Designing a minibinder against an Escherichia coli inner membrane protein

The target, an inner membrane protein from Escherichia coli: MQEPAFNSHYLADMKLWVTHSQFIVEHINAMTTLAREHRALPPELAQEYLQSCEIAIQALSAATGV

The starting binder: SKKIEKQLKKVLRLIKKIKKLFRKGAKLMKKLRRTLRKIIKDPENEENNEDDKEEIDEIAENSEENADDLSEALDALIELIELMEEAAAAQ

The two are predicted to dock like this:
């Protein structure tokens, strides 16, 4: 009988979660770097960053649910 | 095995820490969303607003620190998972 919590299938699922989480971190870093580089934030650019914030919020919220 | 159970407890503890850091990140992004919404609602008064710029700089600084903590924890977790995979493959 296999130990289901520690088999290779379970470990592969955990690695996928880690990889997905690392991608989320990279996306947030890229967005905050761009936001920081602008000295004046025109309304058009603020709208683009607002969309990125919504995506980041959804991704971070979903990552805590697993 | 008791050795594998200890490693799994370590993994679960790291996952808990990472989820905590993700919640912090979400709060920072919600703060950034609020500031961006202020700029969009009042664009004529906000084009040179030093307070909004300072707020964005502070959020970005805190977010970078949080992302650094996340990267460190994720690196530790993937290393542990790979060691467990190597041990399993060696049988």

Nothing here has been tested at the bench: all structures and all changes in binding are a model's predictions.

What does M84L do to the starting binder, the first parent sequence? M84, in the binder's third helix, rests against target L11. The substitution is expected to leave affinity about the same, so the parent stays. Leucine reaches target F6 instead, apparently trading one hydrophobic contact for another.

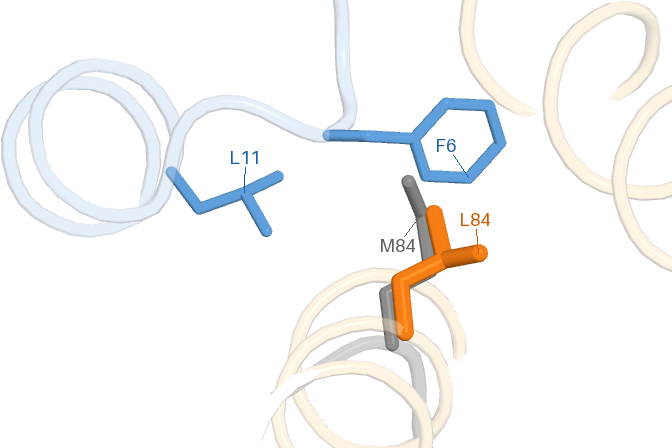
M84L beside target F6 and L11, with the old side chain gray, the new one orange and target residues blue. Each close-up shows one of several predicted models, with close polar atoms joined by dashes; the text counts only contacts that most of the models share.

How does K53L/E64Q fare? In the third helix, K53 lies against target R39 and E64 forms a salt bridge with target R36. No real change in affinity is expected. L53 only grazes target R39, A40 and L41, and Q64 finds no lasting partner, so that salt bridge seems dispensable here.

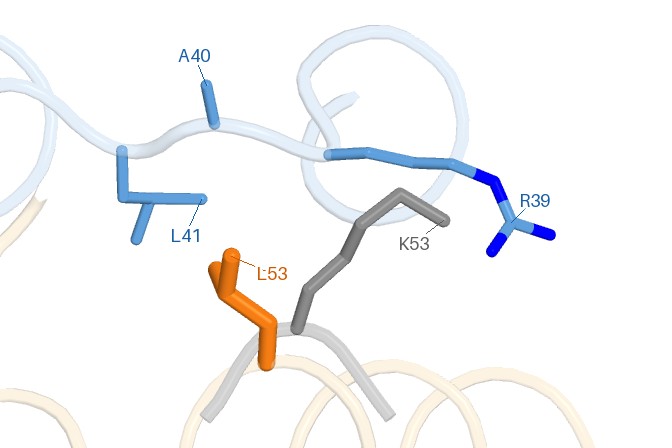
K53L near target R39, A40 and L41.

What follows from F22W/M29F in the first helix? F22 sits among target W17, S21, L60 and A63, while M29 meets target I28, M31, A56 and I57. The pair is expected to reduce affinity and is dropped. The model cannot place this design reliably. Either larger side chain may crowd its site.

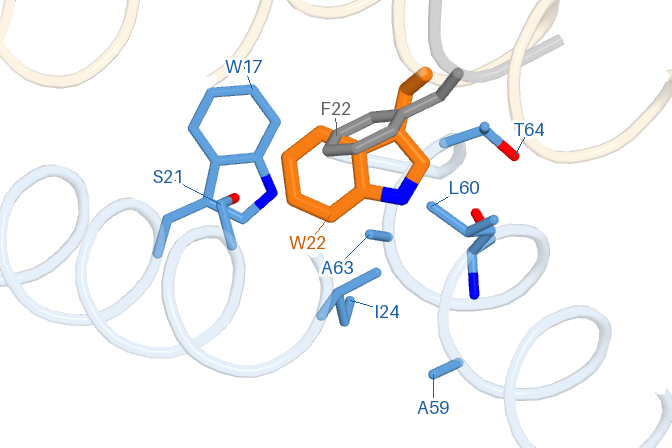
F22W among target residues including W17, S21, L60 and A63.

What about A26S/A67P? Binder A26 touches target L60, and binder A67 brushes target V25 and N29. Reduced affinity is expected, and no dependable binding geometry emerges. Proline could disrupt the third helix, and serine puts a polar group against a leucine, but their effects cannot be separated.

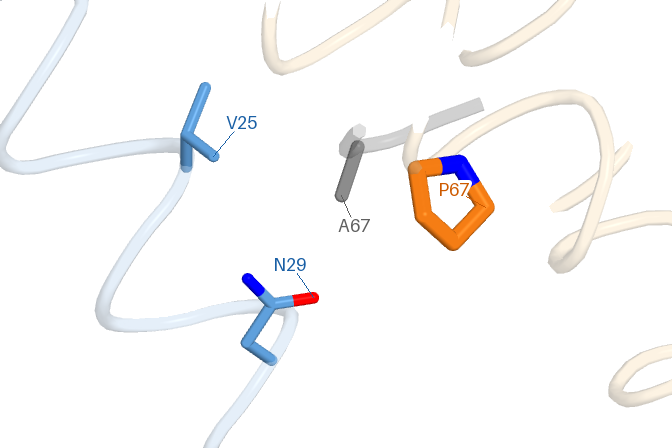
A67P, laid onto the parent's pose, near target V25 and N29.

Does I15V matter? I15, in the first helix, leans on target W17. Expected affinity hardly moves. Valine still reaches W17, which may be enough, although binder V11 and M29 let go of target M14 and I28, respectively.

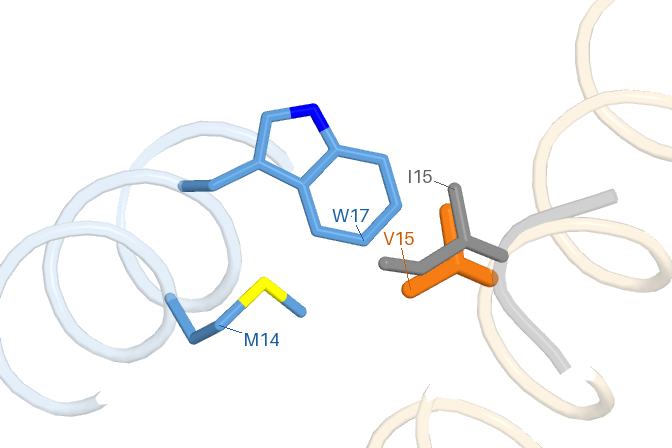
I15V beside target M14 and W17.

What is the effect of I56M/A67G? In the third helix, I56 contacts target A35, and A67 skims target V25 and N29. Affinity is expected to hold steady, and the parent is kept. Methionine preserves the nonpolar contact with A35, and glycine still grazes V25, so little seems to change locally.

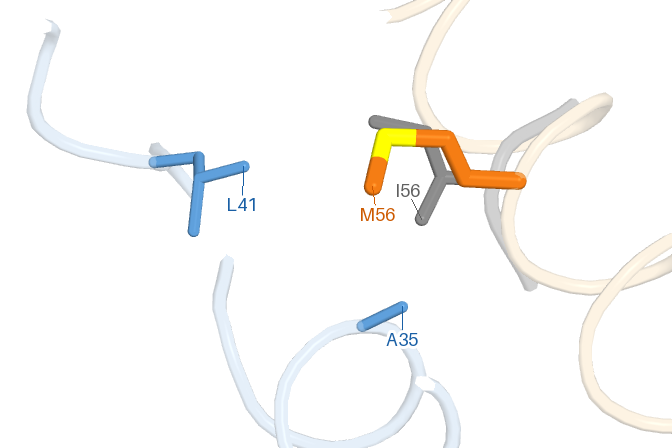
I56M near target A35 and L41.

How does the binder take I40M/L70V? I40, late in the first helix, meets target A46, Q47 and L50, while L70 in the third covers target V25. This design is expected to bind much like its parent. M40 has no persistent contact, but V70 keeps V25. New contacts from binder L32 to target A35 and binder A67 to target I28 may compensate.

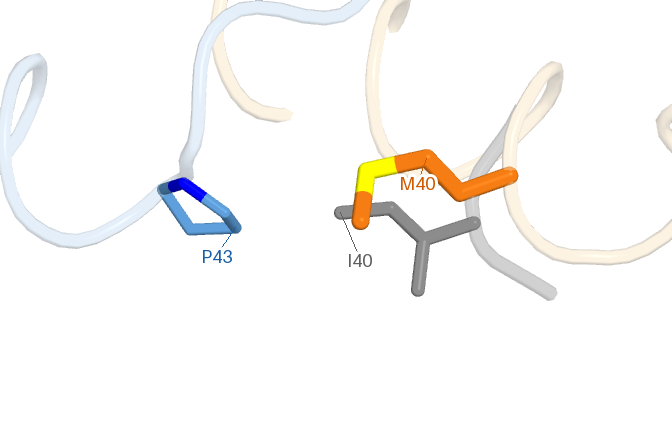
I40M near target P43, with the old binder laid onto the new pose.

What happens with F22M/E85D? Binder F22 occupies the site at target W17, S21, L60 and A63, and binder E85 touches target L11 and pairs with the charge of target K15. The expected effect on affinity is negligible. Flexible methionine keeps the phenylalanine's partners and adds target T64, while aspartate retains the salt bridge. Each probably preserves the chemistry its site needs.

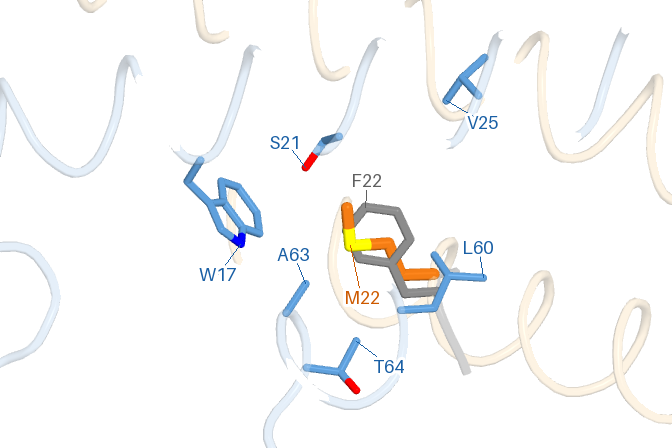
F22M among target residues including W17, S21, L60, A63 and T64.

Where does I15Y/L70N lead? Binder I15 and L70 lie against target W17 and V25, respectively. Affinity is expected to stay level. Tyrosine keeps W17, adds target M14 and hydrogen-bonds to the backbone of target M1, while asparagine still meets V25. Losses elsewhere, including binder L77's contact with W17, may offset the gains.

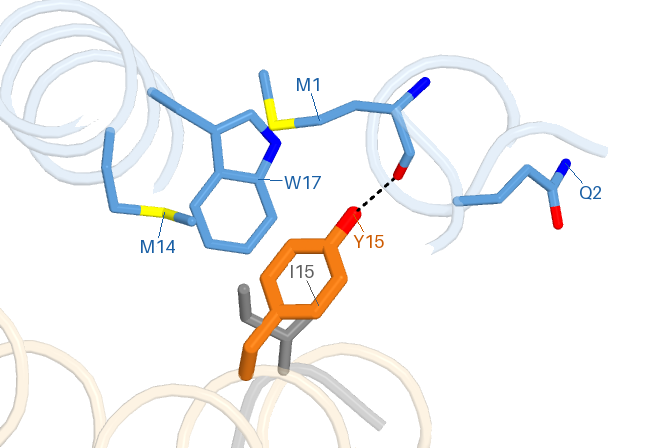
I15Y with target M1, Q2, M14 and W17.

What comes of E61D/M84L? In the third helix, E61 makes only glancing contact with target R36, and M84 rests on target L11. Together the substitutions are expected to enhance affinity, and this design becomes the parent sequence. D61 forms a salt bridge with R36, and L84 contacts both target F6 and L11. Since M84L alone made no difference, the shorter acid probably contributes, either by itself or together with the leucine.

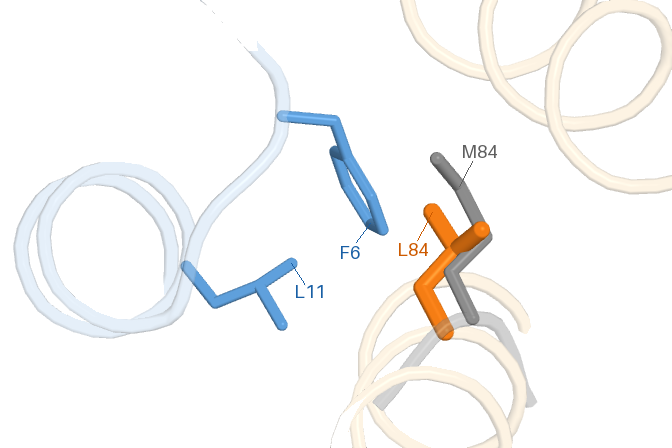
M84L next to target F6 and L11.

How does L77Y affect the new parent? L77, in the third helix, sits against target W17 and V18. The substitution is expected to reduce affinity and is set aside. Tyrosine keeps both partners and adds target M14, but farther away binder E50 loses a salt bridge to target R39 and binder K53 a hydrogen bond to the backbone of target H38. The bulkier ring may nudge the helix out of its preferred position.

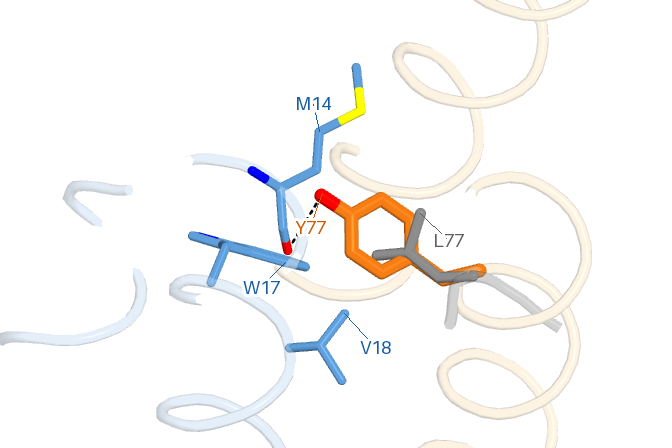
L77Y against target M14, W17 and V18.

What does L12V/K30F bring? In the first helix, L12 has no regular partner, and K30 lies along target I57. Essentially unchanged affinity is expected. V12 also stays clear of the target, and F30 meets the same I57, suggesting that the ring offers little beyond lysine's hydrocarbon stem.

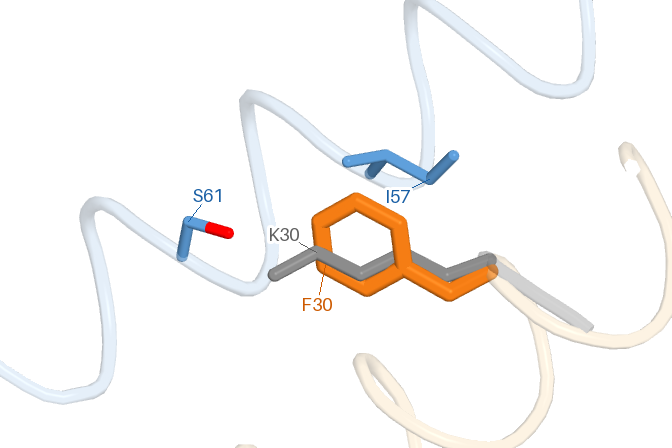
K30F near target I57 and S61.

And K30E/I81L? Binder K30 touches target I57, and binder I81 touches target M14 and K15. Expected affinity remains comparable, so the parent stands. L81 keeps its partners, but the binder settles differently: E30 meets target L50, and binder I15 leaves target W17 for L60 and T64. The new contacts may roughly balance those lost.

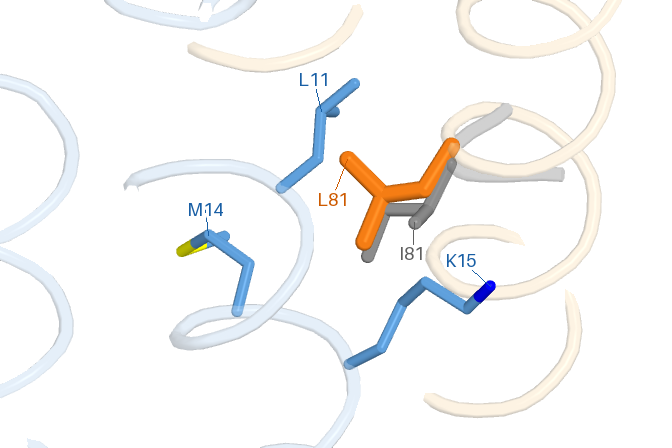
I81L near target L11, M14 and K15, with the old binder laid onto the new pose.

What results from I56K/A67G? Binder I56 now contacts target A35 and H38, while binder A67 lightly brushes target V25, I28 and N29. This pair is expected to enhance affinity and is carried forward in the parent sequence. K56 hydrogen-bonds to the backbone of target E37, in a loop, and G67 keeps the same faint contacts. A long hydrogen-bond donor plausibly suits that loop. A67G brought no gain alongside I56M, which points toward lysine, though that comparison used an earlier parent.

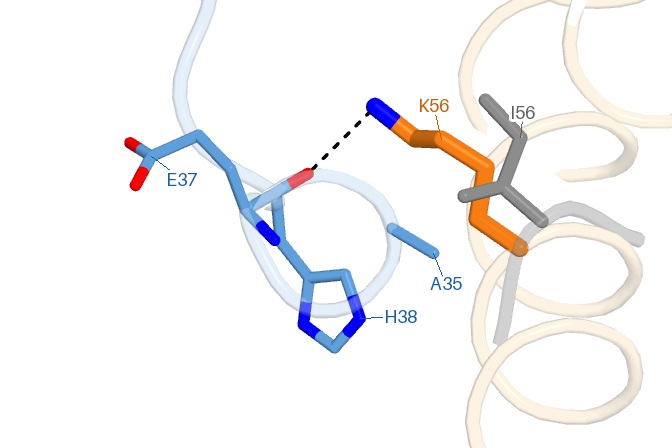
I56K beside target A35, E37 and H38.

How does R33K/E85V turn out? Binder R33 lies across target L50 and I57 and forms a salt bridge with target E54, while binder E85 forms one with target K15. A large reduction in affinity is expected. K33 touches target A46 instead, V85 meets target L11, and both bridges disappear, as do contacts near the start of the first helix. Losing charge pairs at widely separated sites may unsettle the binder, though neither substitution is tested alone.

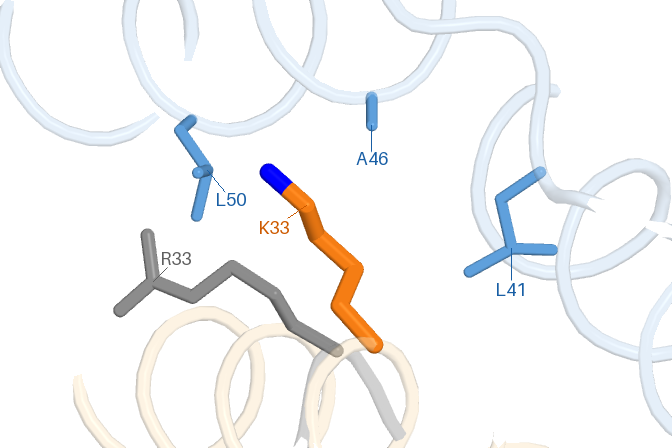
R33K near target L41, A46 and L50, with the old binder laid onto the new pose.

What does I18V/L70D do? Binder I18 rests against target W17, and binder L70 against target V25. The design is expected to reduce affinity sharply, and the model finds no trustworthy placement for it. Position 70 has tolerated valine and asparagine, so a charge beside nonpolar V25 is one suspect. Shortening the side chain at position 18 is another.

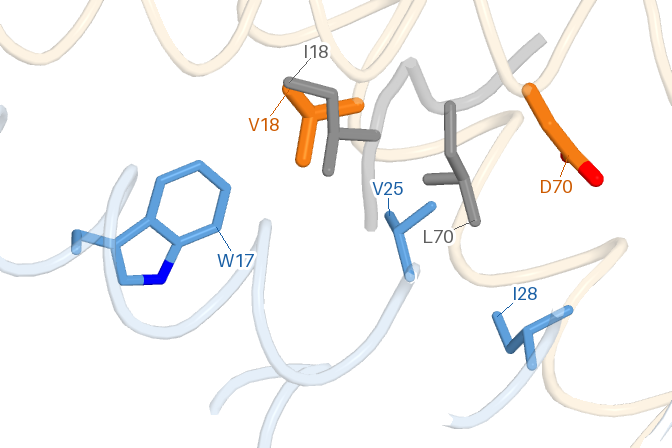
L70D and I18V, laid onto the parent's pose, near target W17, V25 and I28.

What about I59T? I59, in the third helix, makes only marginal contact with target A35. This substitution is expected to reduce affinity greatly, and it yields no reliable complex. So faint a contact does not explain the result. Isoleucine may instead support the binder's own fold.

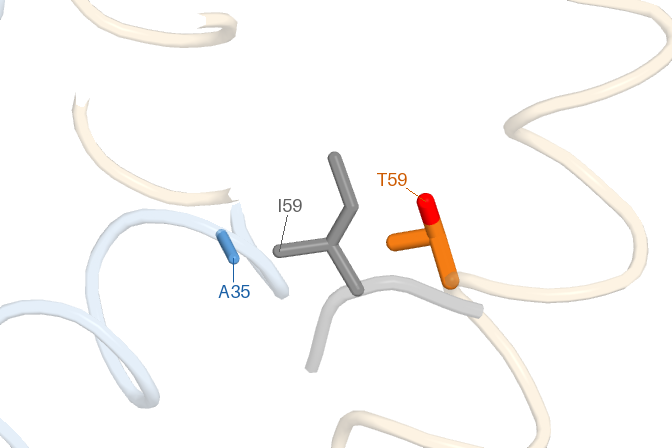
I59T, laid onto the parent's pose, near target A35.

How does A26L fare? A26, in the first helix, touches target L60. Enhanced affinity is expected, and the design becomes the parent sequence. Leucine spans target I57 and L60, and binder M29 now reaches L60 too. The larger side chain probably fills hydrophobic space that alanine left open.

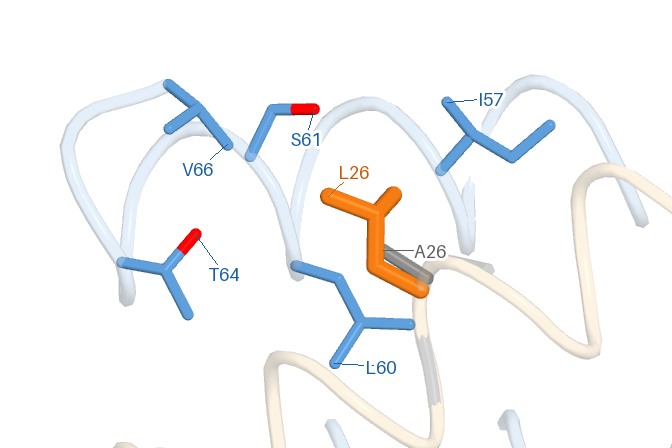
A26L among target I57, L60, S61, T64 and V66.

The best design overall carries A26L/I56K/E61D/A67G/M84L. It is expected to have far higher affinity than the starting binder, and its interface is modelled with confidence.

Its sequence is: SKKIEKQLKKVLRLIKKIKKLFRKGLKLMKKLRRTLRKIIKDPENEENNEDDKEEKDEIADNSEENGDDLSEALDALIELIELLEEAAAAQ

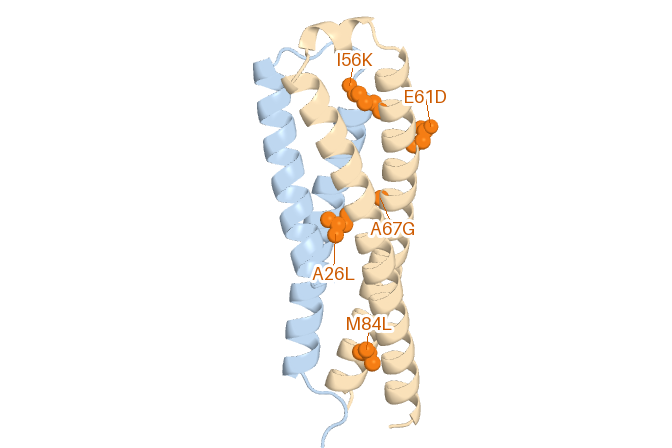
The whole final complex, with the target pale blue, the binder pale orange and the side chains that differ from the start shown as orange spheres.

For this target, the predictions favor two helices with hydrophobic contact faces. In the binder's first helix, positions 15 and 18 cover target W17, while phenylalanine or methionine at 22, leucine at 26 and methionine at 29 cover the patch around target I57 and L60. L32 and L36 extend that surface toward target C53 and L50. In the third helix, aliphatic residues at 74, 77, 81 and 84 follow the target from S21 back to F6.

Around that core, the predictions favor arginines at binder positions 33 and 37 for target E54, aspartate at 61 for target R36, an acid at 85 for target K15, and lysine at 56 for the backbone of target E37. Binder positions 15 and 30 accept varied side chains. The predictions argue against tyrosine at 77 and threonine at 59, and against the pairs F22W/M29F, A26S/A67P, R33K/E85V and I18V/L70D, in which either member could be responsible.